The binder covers a surface of a bacterial COG4315 family predicted lipoprotein where a short, largely hydrophobic helix lies beside loops bearing aromatic and charged side chains. The binder is a 64-residue miniprotein of two helices joined by a loop.

Target sequence: MKAANLAGLLLGAITGACGSVAPTVEPPKMAAIERAPGFVDARGMTLYVYDRDAPNQSNCDGLCAVFWPPLTASASSRPPAGWSLAARNDGSKQWAYQGRPLYTWTGDRKPGEGTGDGVDGVWQIARP

Starting binder sequence: SLSMKEKLDIFAEKIKEYIYKNLIEPEKSGHHDEHHHKKVVKQLKKYHRKFHKMYEEYKKEQNA

All structures and outcomes here come from computation, not from measured affinities. Each mutant is made from, and compared with, the baseline, meaning the best design so far.

## Mutant L44I

L44, in the binder's second helix, rests against target W105 and T106. With L44I, predicted binding suffers, and the change is dropped. Isoleucine keeps W105 but trades T106 for F67, and binder I19 also leaves T106. Branching close to the backbone may fit this site less well.

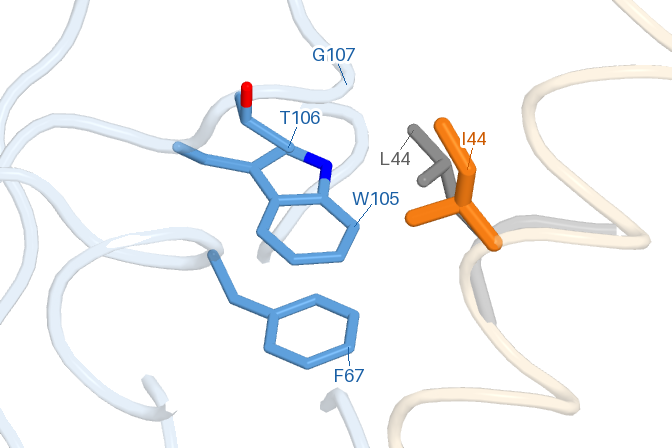
L44I with target F67, W105, T106 and G107; the old side chain is gray, the new one orange and the target's residues blue. Only one of the repeated predictions is pictured each time, with dashes for its possible hydrogen bonds; the discussion ignores those that don't recur across predictions.

## Mutant H32Y

H32, in the binder's loop, hydrogen-bonds to target R109. In the H32Y variant, the modelled interaction is strengthened, and this becomes the baseline. Tyrosine lies against R109, plausibly because a broad aromatic ring suits arginine's flat, charged end. The gain comes even though binder E34 loses its salt bridge to target K110.

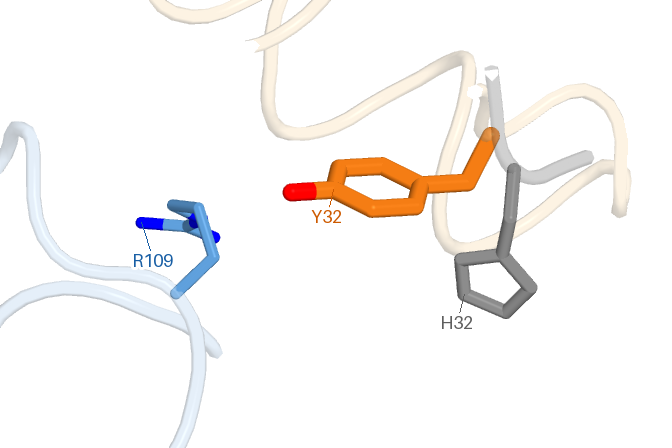
H32Y beside target R109, with the old binder laid onto the new pose.

## Mutant Y47M

Y47, in the binder's second helix, contacts target F67. Predicted affinity after Y47M stands far below that of the baseline, which is retained. Methionine still reaches F67, but binder F11, E27 and Y55 lose contacts with target L63, R109 and N59, respectively. The rigid ring may help position the whole binder.

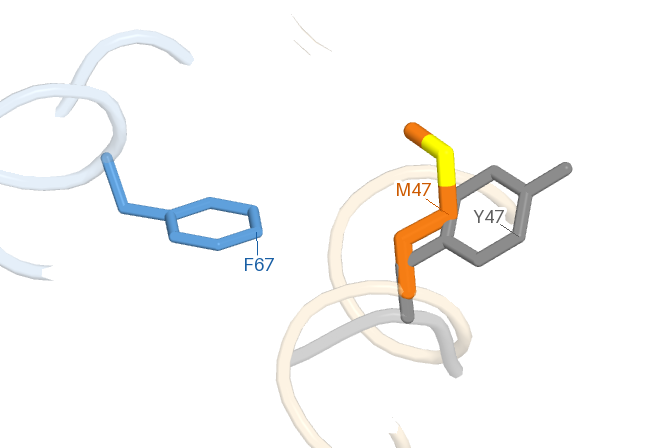
Y47M beside target F67.

## Mutant I19V/K45T

Binder I19, in the first helix, touches target T106, while K45, in the second, meets V119 and hydrogen-bonds to the T115 backbone. The I19V/K45T variant has sharply decreased predicted affinity and is discarded. Valine keeps T106, but threonine only grazes W105 and loses both of lysine's contacts. Its short reach is a likely cause, although neither change is tested alone.

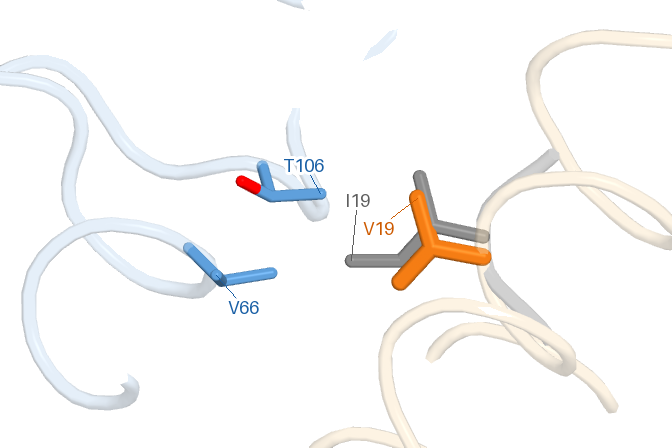
I19V with target V66 and T106.

## Mutant A12M/K16L

In the binder's first helix, A12 touches target L63 and K16 touches V66. With A12M/K16L, predicted binding improves, and both changes join H32Y in the baseline. Methionine spans target G62, L63 and V66, while leucine meets V66 and I14. Binder I19 and I24 also reach target I14. The pair probably extends the hydrophobic interface, though the credit cannot be divided.

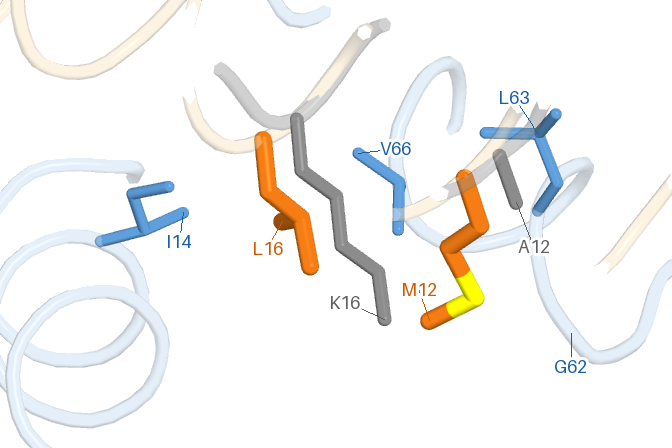
A12M/K16L with target I14, G62, L63 and V66.

## Mutant L44F

Binder L44 now contacts only target W105. In the L44F variant, the modelled interaction is roughly preserved, so leucine stays. Phenylalanine touches target F67, W105, T106 and G107, while binder V41 loses G107. The site appears to accept a larger hydrophobic group without rewarding it.

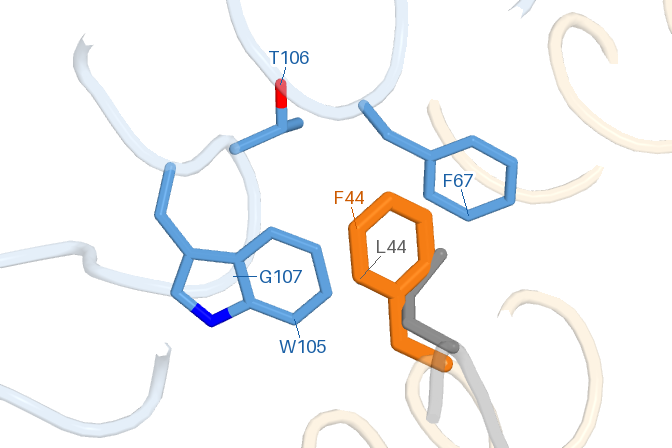
L44F with target F67, W105, T106 and G107.

## Mutant Y32H/H48Q

Binder Y32 lies against target R109. H48, in the second helix, sits among target F67, W68, V119 and D120, hydrogen-bonding to W68 and D120. Predicted affinity after Y32H/H48Q falls far below that of the baseline, and the pair is rejected. H32 still touches R109, but glutamine keeps only F67 and the D120 bond. Histidine's combination of a ring and polar nitrogens probably suits this pocket, although undoing the earlier gain at position 32 may also contribute.

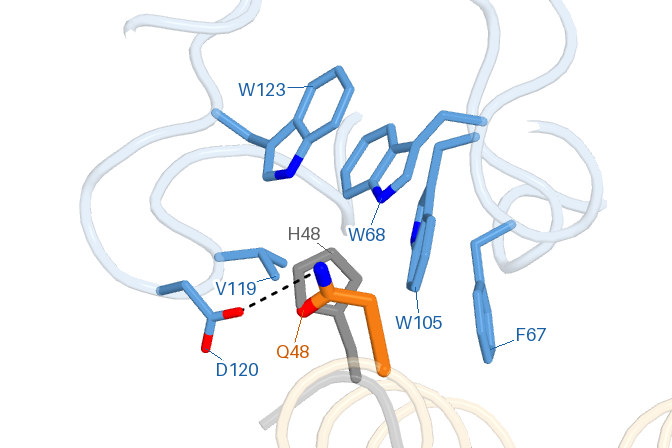
H48Q among target F67, W68, W105, V119, D120 and W123.

## Mutant E27N

E27, in the binder's first helix, forms a salt bridge with target R109. E27N greatly decreases predicted affinity and is not kept. Asparagine touches R109 but is shorter and uncharged, so the missing ion pair is the likely cause. Binder F11 and M12 also lose contacts with target L63 and V66.

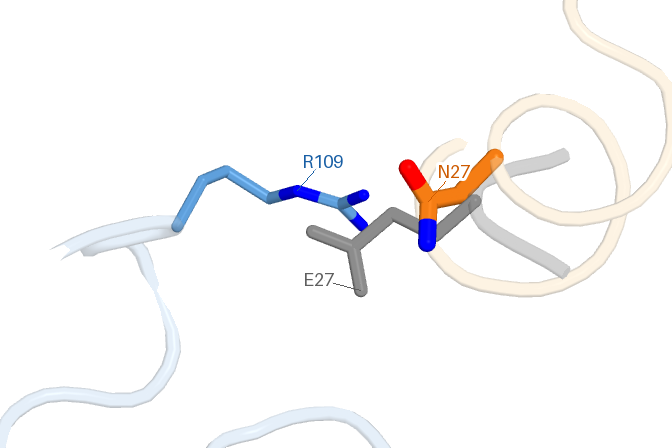
E27N beside target R109.

## Mutant F11L

F11, in the binder's first helix, leans on target L63. With F11L, predicted binding suffers severely, so phenylalanine stays. Leucine makes no consistent contact with the target, and binder M12 loses target V66. Hydrophobicity alone seems insufficient here without the ring's reach.

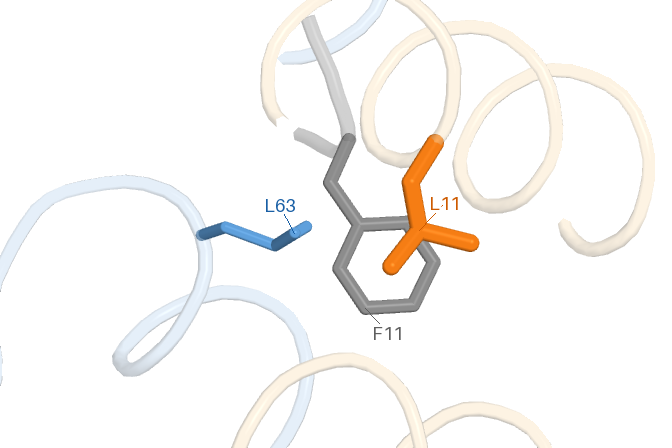
F11L near target L63.

## Mutant L44R

Binder L44 rests on target W105. In the L44R variant, the modelled interaction is greatly weakened, and the change is discarded. The binder cannot be placed reliably, so its contacts are unknown. Burying a charge here may be costly, while the differing results for isoleucine and phenylalanine suggest that shape matters among hydrophobic residues.

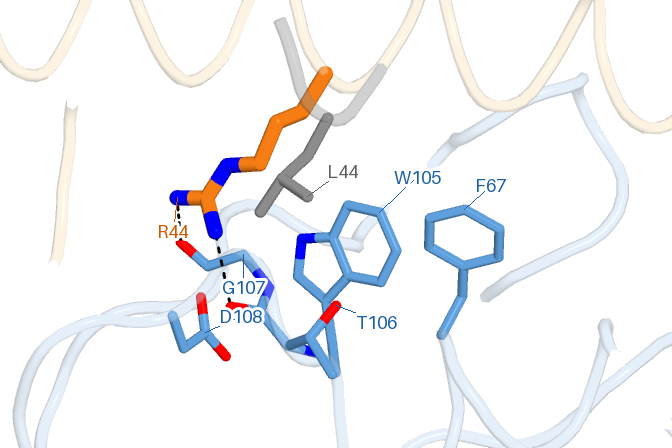
L44R with target F67, W105, T106, G107 and D108.

## Mutant K45H

Binder K45 touches target V119 and bonds to the T115 backbone. Predicted affinity after K45H stands about level with that of the baseline, which is retained. Histidine keeps the hydrogen bond and exchanges V119 for W105. Reaching that backbone, which threonine does not do, may matter more than carrying a positive charge.

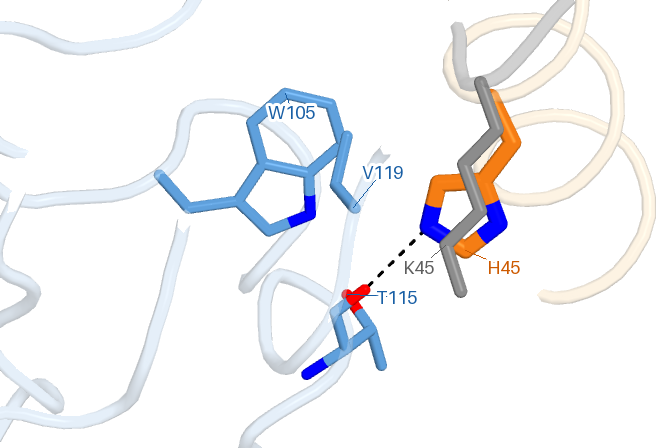
K45H with target W105, T115 and V119.

## Mutant L23E/F51M

Binder L23, in the first helix, contacts target R109, and F51, in the second, covers L63, C64 and F67. The L23E/F51M variant has much lower predicted affinity and is set aside. Glutamate only skims target T106, G107 and R109, forming no salt bridge. Methionine keeps phenylalanine's partners, but nearby binder Y55 loses target N59 and C64. Either change could be responsible.

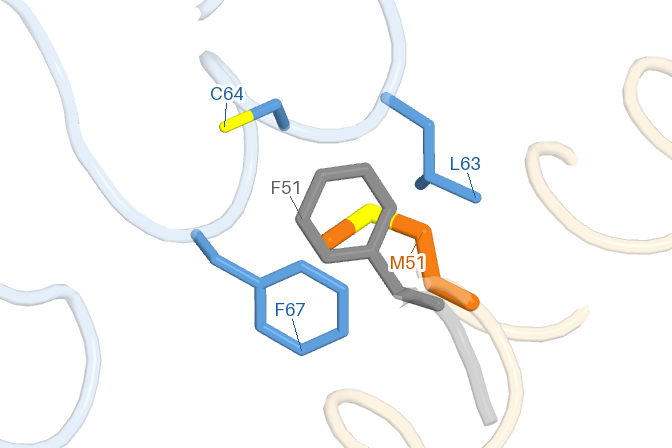
F51M with target L63, C64 and F67.

## Mutant R49Q

R49, in the binder's second helix, only brushes target D120. With R49Q, predicted binding is essentially unaffected, and the baseline stands. Glutamine is equally peripheral, suggesting that arginine's charge contributes little despite the nearby acid.

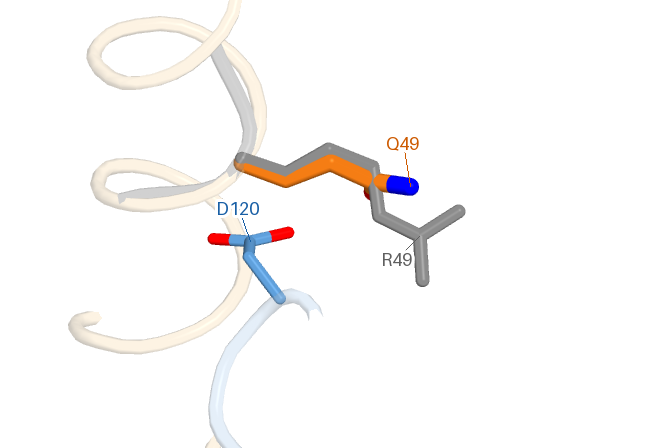
R49Q near target D120.

## Mutant I15W/H37N

Binder I15, in the first helix, meets target L63 and F67. H37, in the second, touches R109 and E113 and hydrogen-bonds to the latter. In the I15W/H37N variant, the modelled interaction is severely weakened, and neither change is kept. No dependable binding arrangement emerges. Tryptophan may crowd the target helix, or asparagine may fall short of E113, but the two cannot be separated.

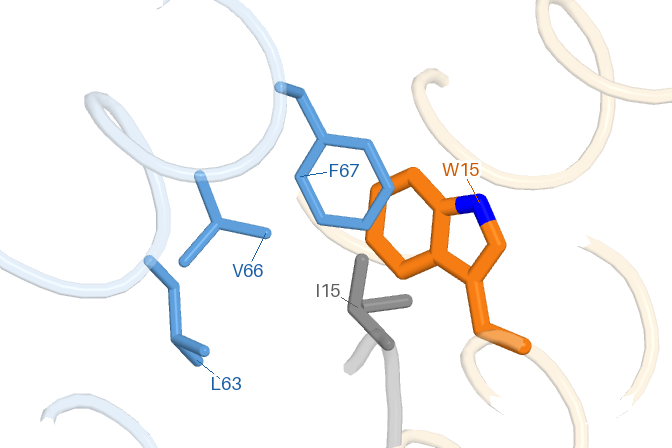
I15W with target L63, V66 and F67.

## Mutant M12R

Binder M12 spans target G62, L63 and V66. Predicted affinity after M12R is about level with that of the baseline, so methionine stays. Arginine retains L63 and V66, although binder I24 loses target I14 and C18. The hydrocarbon stem of arginine can probably substitute for methionine while its charge remains exposed.

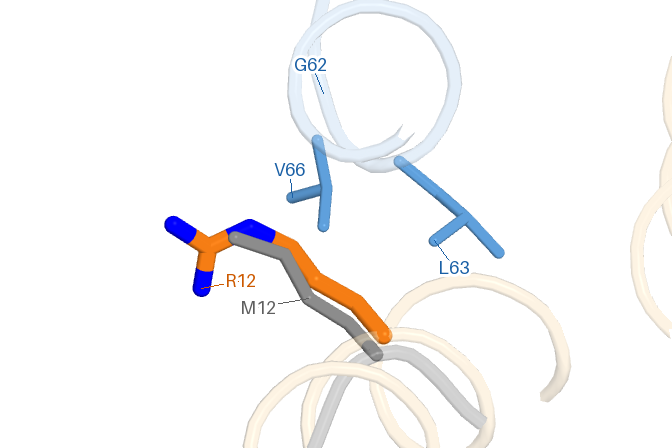
M12R with target G62, L63 and V66.

## Mutant I19V/I24L

In the binder's first helix, I19 touches target I14, and I24 touches I14, A17 and C18. The I19V/I24L variant has sharply decreased predicted affinity and is dropped. Valine keeps I14 and adds T106, leucine trades A17 for A13, and binder H37 loses target E113. Small differences in shape may shift the binder, though the contacts do not single out either change.

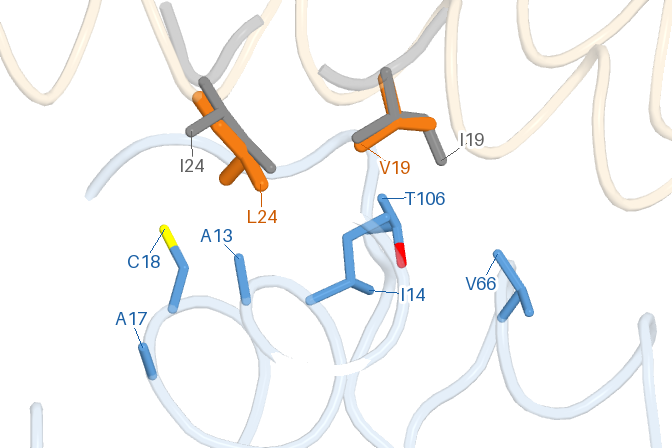
I19V/I24L with target A13, I14, A17, C18, V66 and T106.

## Mutant I24L/F51Q

Binder I24 meets target I14, A17 and C18, while F51 covers L63, C64 and F67. With I24L/F51Q, predicted binding suffers badly, and the baseline is kept. Leucine loses A17, glutamine loses C64, and binder H37 again leaves target E113. A polar amide probably suits the hydrophobic patch poorly, but I24L, shared with the previous mutant, is also suspect.

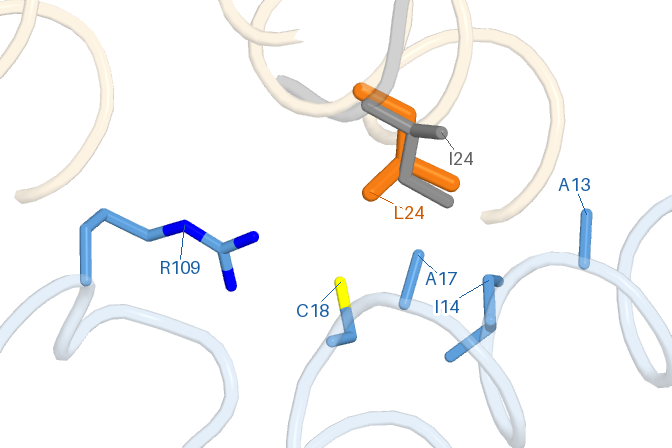
I24L with target A13, I14, A17, C18 and R109.

## Mutant L16Y/L23R

Binder L16 bridges target I14 and V66, and L23 lies against R109. In the L16Y/L23R variant, the modelled interaction is greatly weakened, and the pair is rejected. Tyrosine touches target L10 instead, arginine finds no stable partner, and binder F11 and I15 both lose target L63. Excess bulk at position 16 or repulsion from R109 could each explain this.

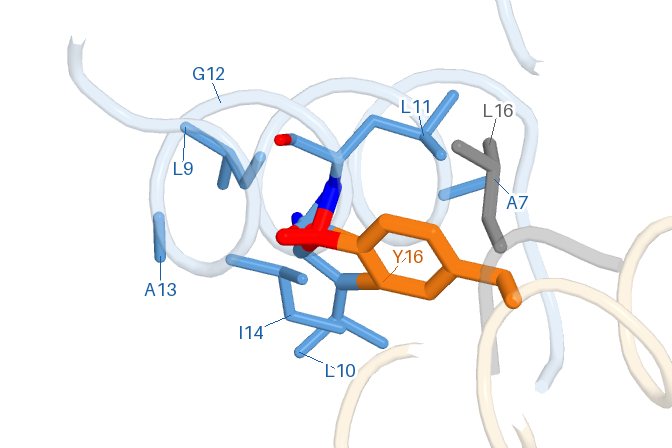
L16Y with target A7, L9, L10, L11, G12, A13 and I14.

## The final design

The best design carries A12M/K16L/H32Y. Its predicted binding is far better than that of the starting design, and its interface is modelled with confidence.

Final binder sequence: SLSMKEKLDIFMEKILEYIYKNLIEPEKSGHYDEHHHKKVVKQLKKYHRKFHKMYEEYKKEQNA

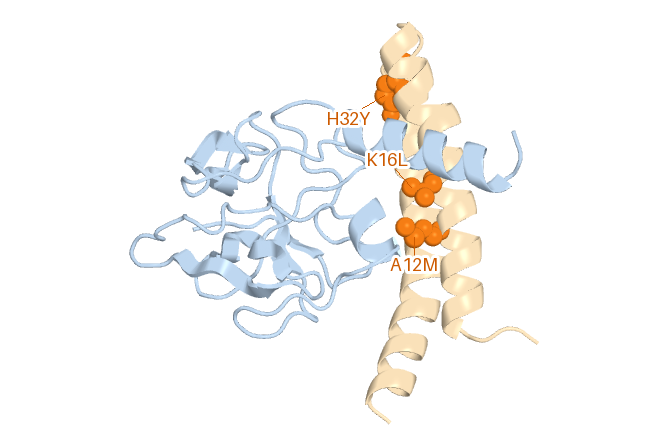
The final complex, with the target pale blue, the binder pale orange and side chains that differ from the start as orange spheres.

## What the target wants

The predictions favor hydrophobic cover of target L63, C64, V66 and F67, extending to I14. Aromatic rings at binder positions 11 and 47 are preferred to leucine and methionine, respectively. Methionine or arginine serves at 12, alongside leucine at 16. I15, I19, I24 and F51 are best retained, though they are changed only in pairs.

Among the target loops, the predictions favor glutamate at binder position 27 and tyrosine at 32 around R109, with leucine or phenylalanine at 44 against W105 and lysine or histidine at 45 reaching the T115 backbone. Paired changes also support keeping L23 beside target R109, H37 at E113, and H48 between W68 and D120. Binder position 49 tolerates glutamine.

The predictions disfavor arginine or isoleucine at binder position 44, loss of the charge at 27 and, less certainly, charged residues at 23 or bulky rings at 15 and 16. Additional contacts alone do not ensure better predicted binding.